# A nanobody against a glycine-rich surface of a DUF551 protein

Glycine gives a binder no side chain to hold. A surface rich in it offers mostly bare backbone, whose polar groups give up water when they are buried. That was the chemical problem on this DUF551 domain-containing protein from Acetobacter, where the site consisted largely of glycine-rich loops, interspersed with charged and aromatic residues.

Target sequence: MTDPRIEAAVEAAWSNTFQFKEGISFPQYQNKSPEASAEFHKAITLALAAADAAAWRPIETAPRNRTDILAKTRADIFPDAHNRSGWNDRYVVIRHEGIVNDGFDMGWSVAAPVGYGGMPDEWFVGWQPLPAPPTGGGNG

Starting nanobody (VHH): EVQLVESGGGLVQAGGSLRLSCAASGSLENAEYIGWYRQAPGKQRVVVASINWFDIPRYSNSVKGRFTISRDNAKNTVYLQMNSLKPEDTAVYYCWLLNNDRTEYWGQGTQVTVSS

Structure prediction before any mutation:
């Protein structure tokens, strides 16, 4: 099962490095040199995994201006038997409601009209920016 | 549309206690925050305490340890228990609600006066 992110990265990397020198596309190279093309594909796959692992930033660095971000909740907010333990170890899209007065921290809200706000920094092990939104495209 | 009505204000001597109540006209389930601001004469309105739907309270440094916010969702009511009151707590106290659509709602306010 091929990850479209990996295929896009392989095509971009090939086009910007070897396509000028080799004069062929990556699919043509796969036909010509299957073992070498597999090595290139693997290198890109590993580079993306390393980039993904490095993408997480400390919650303290997140914007406090209601910008939507992706965050990860820590594994132990609630005890396992608690009726809210489903909040443990979750990816959530959140926004910070701001810091007001003399440093009163309003906390984090789920970025949806669901009334889940006021979450403290301590709930989150890290954050990263959201990816670009998907382009709409219906099959008519 | 949410309407907020405060009660429980009054005159009290320093060191005393008051309990403020804020009744909401609708469900608090869509509130990201509900809480209390206060405005002393000639000053800006500032946040005193808030509570979220996880029941996580937050307090300004000037009231931490003395005030306790709580809510009763069945009654659509939020409370502010104010202990060890000081003259600098004298202000109009406003109930405040931030809805999940970013709309703010304010009560009319209740006067708290703490005499020395």

All structures and binding outcomes here came from computational prediction, and none were measured. Residues are numbered sequentially along each chain, with no antibody numbering scheme. Each mutant was made from the current lead, the best design up to that point, and compared with it.

## CDR3 and CDR1 at the edge of the loops

The first mutant changed the binder's Arg102 to Gln. This CDR3 arginine sat near two like charges, the target's Arg66 and Arg95. The mutation was likely a wash for binding, and the starting design remained the lead. Glutamine replaced the apparent repulsion with a hydrogen bond to Arg66, but that seemed to count for little.

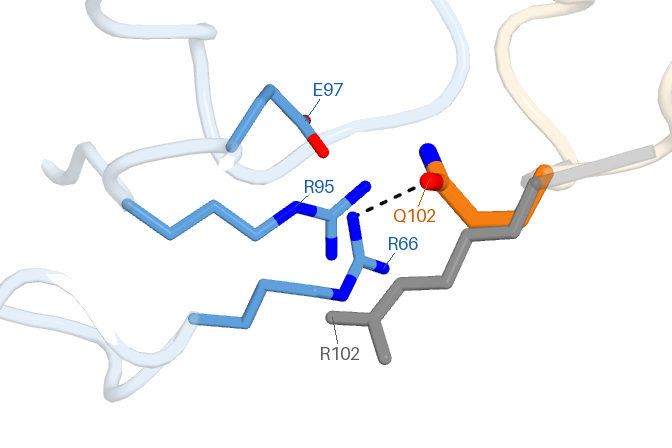
Arg102 to Gln near the target's Arg66, Arg95 and Glu97, with the old side chain in gray, the new one in orange and target residues in blue. Dashes in these pictures mark polar contacts in a single prediction; the description keeps to bonds found in a majority of the models.

In CDR1, the binder's Tyr33 lay against the target's Met106, Gly117 and Gly118 and hydrogen-bonded to the backbone of Met106 and Gly118. Tyr33 to Phe likely left complex formation unaffected and was not kept. The ring still covered both glycines but lost its hydrogen bonds. New bonds from the binder's Glu32 and Trp53 to the Gly117 backbone may have compensated.

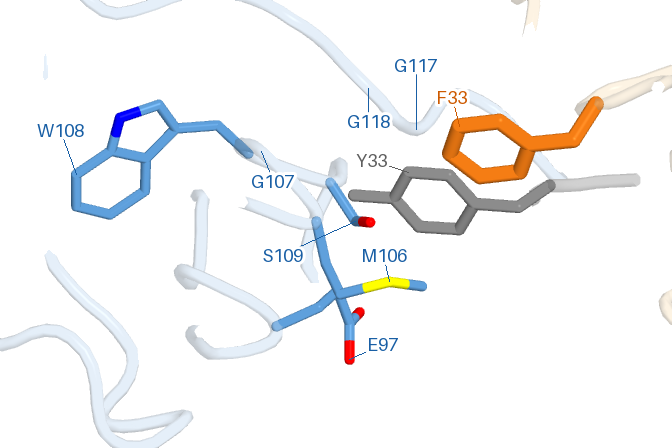
Tyr33 to Phe, with the target's Met106, Gly117 and Gly118.

The binder's Leu98, in CDR3, had no stable contact with the target. Changing Leu98 to Phe neither helped nor hurt predicted binding, so leucine stayed. The larger ring found no lasting partner either.

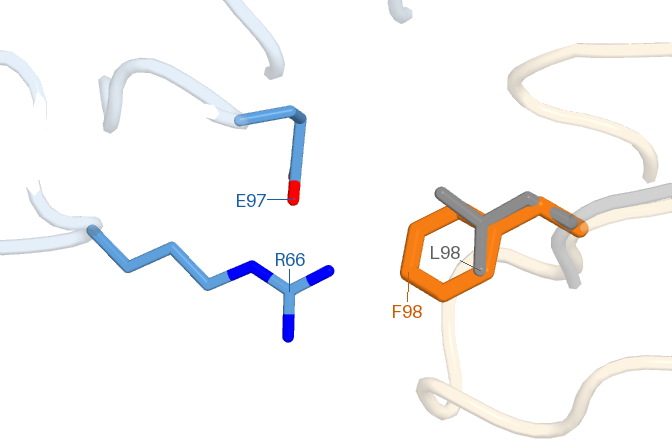
Leu98 to Phe, with the target's Arg66 and Glu97.

Another mutant took the binder's Tyr33, still resting on the target's Met106 and the glycine pair, to Arg. This strengthened modelled binding, and the mutant became the current lead. Arginine gave up the glycine contacts but stayed against Met106 and bonded to its backbone, while the binder's Trp53 gained a bond to the Gly117 backbone. A flexible, positively charged hydrogen-bond donor plausibly suited a patch near the target's Glu97.

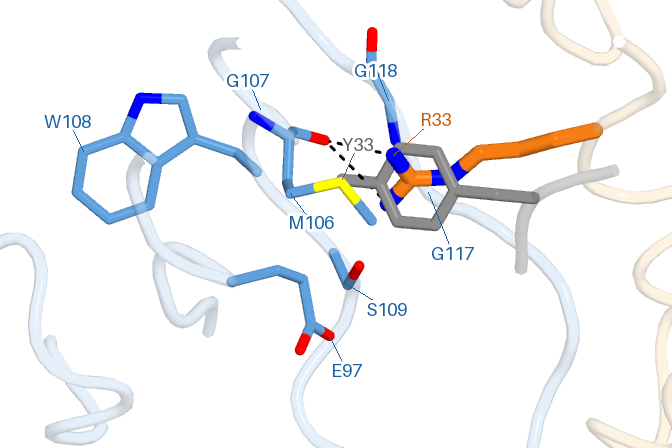
Tyr33 to Arg, with the target's Glu97, Met106, Gly117 and Gly118.

Next, Arg33 to Asp reversed the charge of the binder residue that held the target's Met106. Binding probably deteriorated, and arginine was retained. Aspartate made no persistent contact, and the binder's Arg58 lost its salt bridge to the target's Asp105 and its bonds to the Gly118 and Met119 backbone. A short acid was likely a poor match for backbone carbonyls and nearby carboxylates.

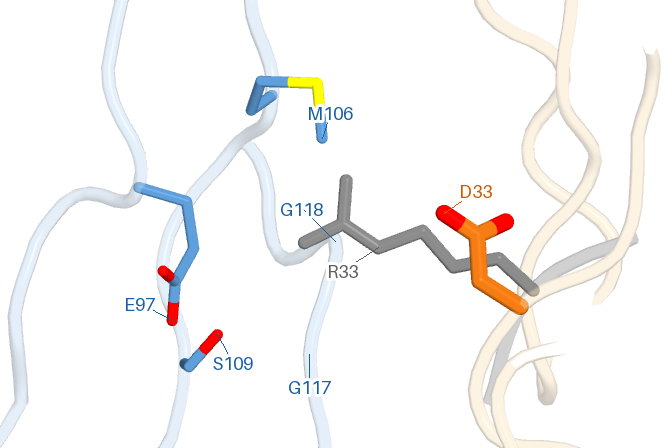
Arg33 to Asp, with the target's Glu97, Met106 and Gly118.

## CDR2, from the acidic loop to the aromatic patch

In the current lead, the binder's Arg58 touched the target's Phe104 and Met106, paired with Asp105, and hydrogen-bonded to the backbone of Asp105, Gly118 and Met119. Following Arg58 to Lys, predicted binding was reduced, so the lead was unchanged. Of those contacts, lysine kept only Phe104. Charge alone seemed insufficient: arginine's broad guanidinium group can donate hydrogen bonds across a gap that lysine's compact amine may not span.

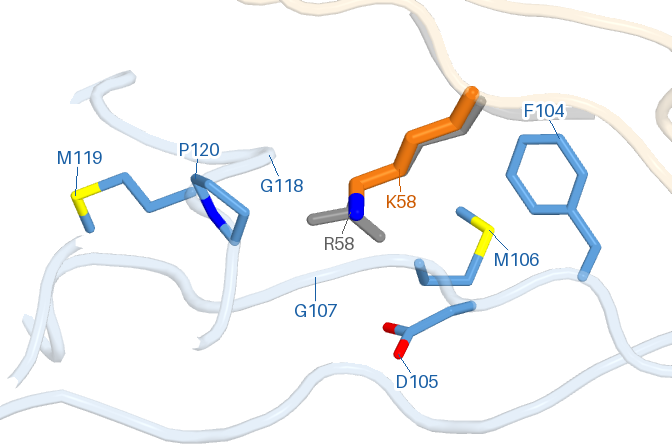
Arg58 to Lys, with the target's Phe104, Asp105, Gly118 and Met119.

Arg58 to Tyr put an aromatic ring at the same junction between the target's Asp105 and Gly118. This was likely a major setback and was discarded. The mutant could not be placed on the target with any confidence, so its contacts were unknown. Presumably a neutral ring could replace neither the salt bridge nor the backbone bonds.

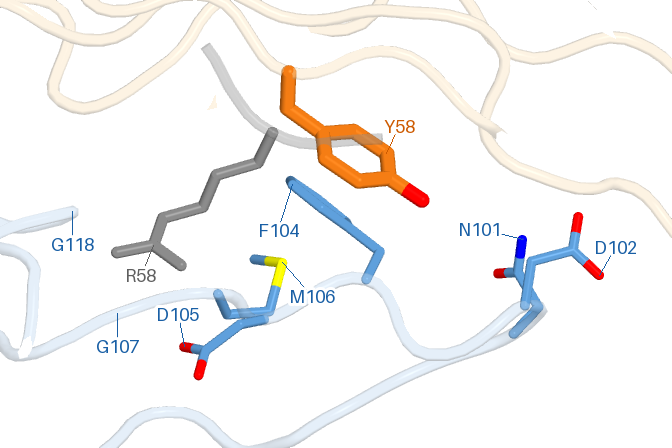
Arg58 to Tyr, with the target's Phe104, Asp105 and Gly118.

Nearby, the binder's Phe54 leaned on the target's Met119 and Trp123. Phe54 to His likely made no difference to complex formation, and phenylalanine stayed. Histidine kept Trp123, exchanged Met119 for the target's Phe78, and hydrogen-bonded to its Arg84. The polar gain may have balanced the loss of hydrophobic surface.

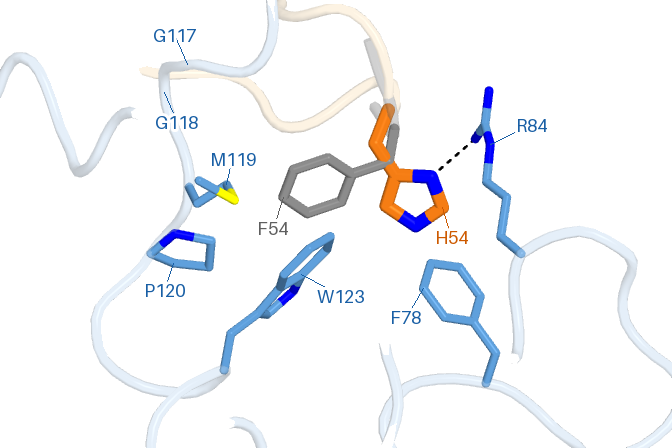
Phe54 to His, with the target's Phe78, Arg84, Met119 and Trp123.

## CDR1 and CDR3 along the glycine backbone

The binder's Glu32 lay along the target's Gly115, Tyr116 and Gly117. Shortening Glu32 to Asp helped predicted binding, and this mutant took over as the current lead. Aspartate stayed against Gly115 and hydrogen-bonded to the Gly117 backbone, while the neighboring Arg33 formed a salt bridge with the target's Glu97. The shorter arm probably placed the carboxylate at a better distance from the backbone.

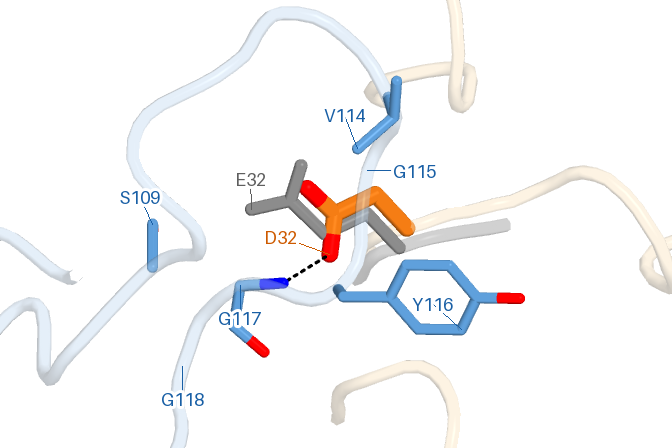
Glu32 to Asp, with the target's Gly115, Tyr116 and Gly117.

By now the binder's Arg102 paired with the target's Glu97 and touched Pro113. Arg102 to Lys left modelled binding as it was and was not adopted. Lysine lost the salt bridge and only grazed the target from Ala112 to Gly115. Together with the glutamine mutant, this suggested that position 102 contributed little.

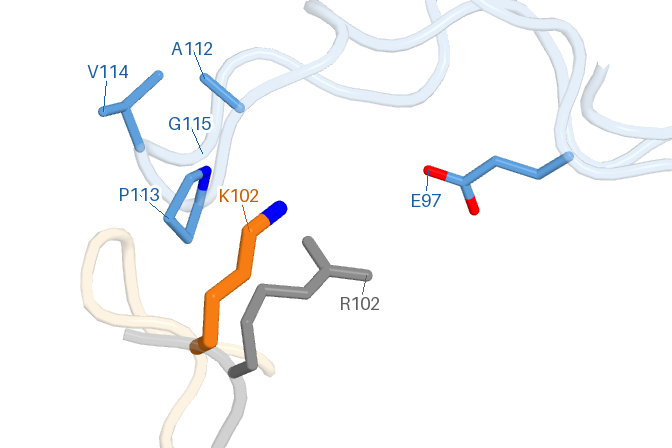
Arg102 to Lys, with the target's Glu97 and Ala112 through Gly115.

Asp32 to Ser removed the binder carboxylate that sat by the target's Gly115 and bonded to Gly117. Binding probably weakened, so aspartate was kept. Serine bonded to the Gly115 backbone instead, and the bridge from Arg33 to the target's Glu97 disappeared. The position seemed to need both aspartate's length and its acidic group, perhaps partly to orient Arg33.

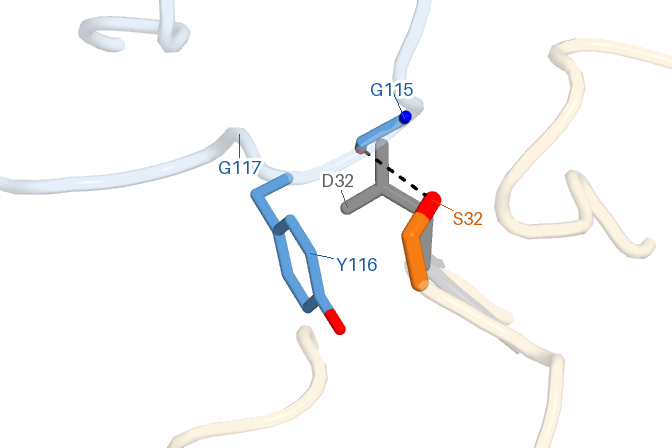
Asp32 to Ser, with the target's Gly115, Tyr116 and Gly117.

The binder's Arg33 now paired with the target's Glu97, bonded to the Met106 backbone and touched Gly117. Following Arg33 to Trp, predicted binding fell, and the lead stood. The indole settled against Met106 and Gly118 without either polar interaction, and the binder's Asp32 and Trp53 both lost their bonds to Gly117. Like the smaller rings tried here, it seemed a poorer fit than a flexible cation.

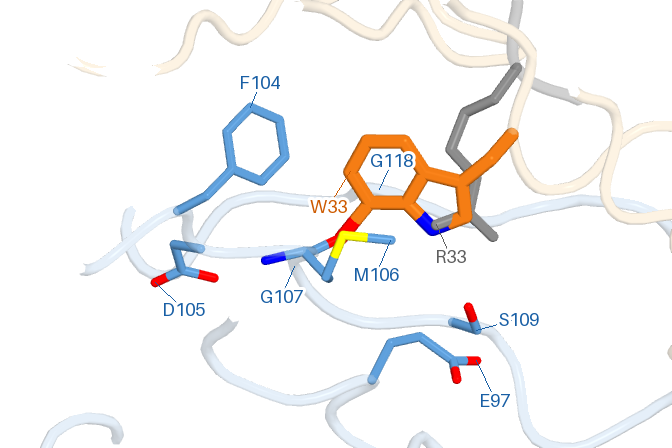
Arg33 to Trp, with the target's Glu97, Met106 and Gly118.

## Around CDR2 and the base of CDR3

Arg58 to Trp replaced the binder side chain that linked the target's Asp105 with the Gly118 and Met119 backbone. This was likely a severe setback and was dropped. Tryptophan touched only the target's Gly103 and Phe104, the nanobody shifted position, and its Arg33 parted from Glu97. As with lysine and tyrosine, the loss of the guanidinium network was the likely cause.

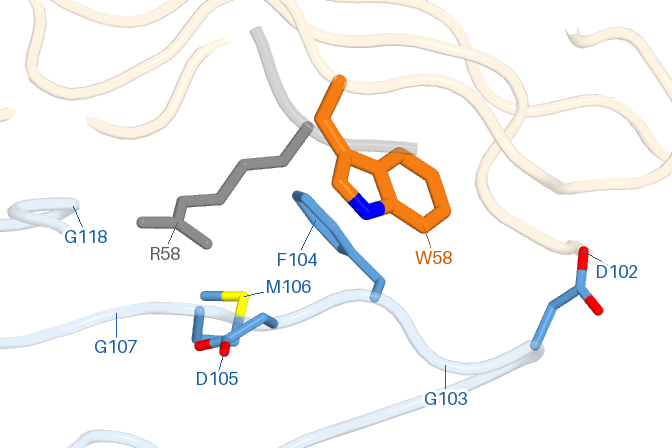
Arg58 to Trp, with the target's Gly103, Phe104, Asp105 and Gly118.

The binder's Asn52 sat against the target's Gly118 and hydrogen-bonded to the backbone of both Gly117 and Gly118. Asn52 to Arg likely disfavored complex formation strongly, and asparagine stayed. No reliable binding arrangement emerged for the mutant. A small amide could nestle against the glycines, where there was probably no room for a long, charged side chain.

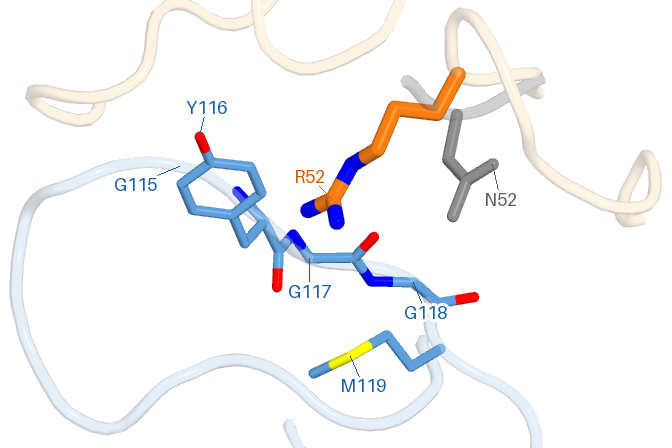
Asn52 to Arg, overlaid on the earlier design's pose, with the target's Gly117 and Gly118.

The binder's Ile56 rested on the target's Pro120 and Trp123. Changing Ile56 to Met helped computed binding, making this mutant the current lead. Methionine kept only Pro120, but the binder's Phe54 gained contact with the target's Met119 and Pro120. An unbranched side chain may have let that ring settle more closely, though the contacts explained the gain only in part.

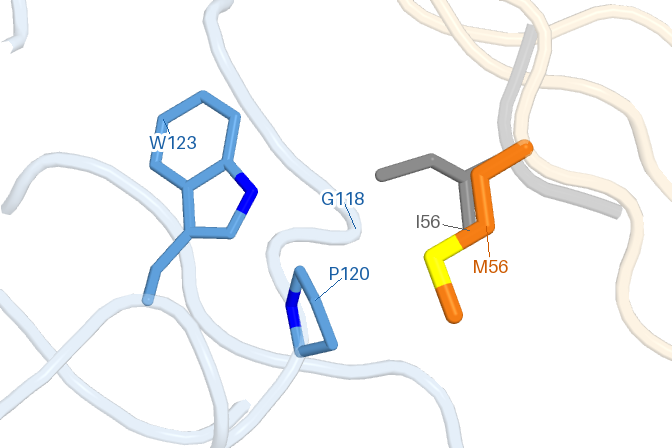
Ile56 to Met, with the target's Gly118, Pro120 and Trp123.

The binder's Glu104, at the base of CDR3, made no sustained contact with the target. Glu104 to Asp left predicted binding unchanged and was not carried forward. Aspartate was also out of reach, which probably explained the indifference.

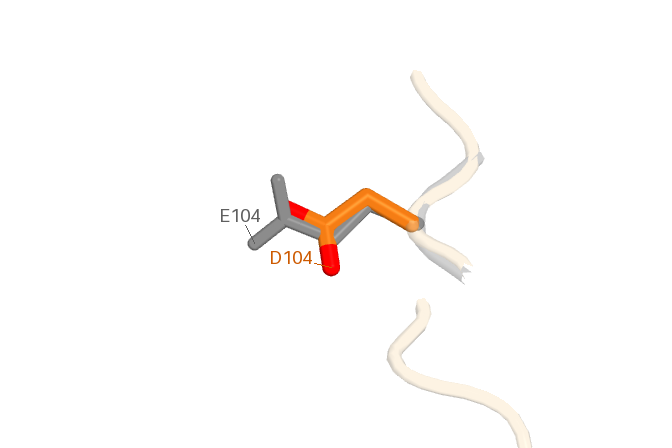
Glu104 to Asp, with no target residue close enough to be drawn.

## What this target asks of a binder

The best design carried Glu32 to Asp, Tyr33 to Arg and Ile56 to Met. It was predicted to bind far better than the starting nanobody, although confidence in its modelled interface was only moderate.

Final nanobody: EVQLVESGGGLVQAGGSLRLSCAASGSLENADRIGWYRQAPGKQRVVVASINWFDMPRYSNSVKGRFTISRDNAKNTVYLQMNSLKPEDTAVYYCWLLNNDRTEYWGQGTQVTVSS

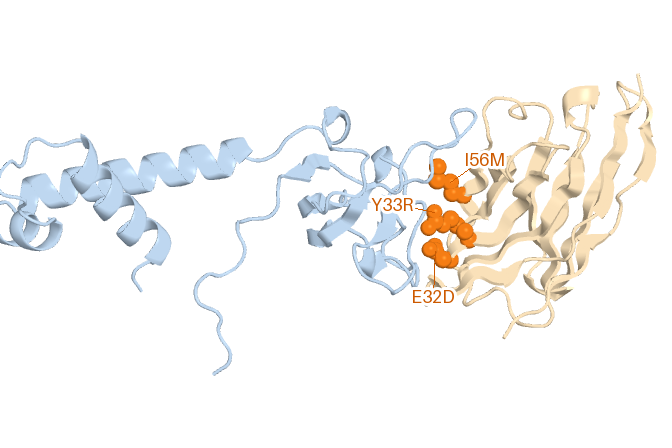
The final complex, with the target in pale blue, the binder in pale orange and the side chains that differ from the start as orange spheres.

Above all, the predictions favored polar side chains of the right length to engage the target's backbone. On the binder, that meant a short acid at position 32 and a small amide at 52, both bonding to the glycines. It also meant arginine at 58, tying the target's Asp105 to the Gly118 and Met119 backbone, and arginine at 33, bonding to the Met106 backbone. The bridge from Arg33 to the target's Glu97 came and went, and was absent from the final model.

Hydrophobic contacts belonged around the target's Trp87, Met119, Pro120 and Trp123. There the binder used Trp53, which was never varied, a ring at 54 that could be phenylalanine or histidine, and a flexible methionine at 56. Its framework residues 46, 47 and 60 to 62, also unvaried, met the target's loop from Asn101 to Phe104.

The binder's positions 98, 102 and 104 were indifferent to the changes tried. The predictions argued against serine at 32, an acid or an aromatic ring in place of Arg33, a long charged side chain at 52, and lysine or, especially, an aromatic ring in place of Arg58.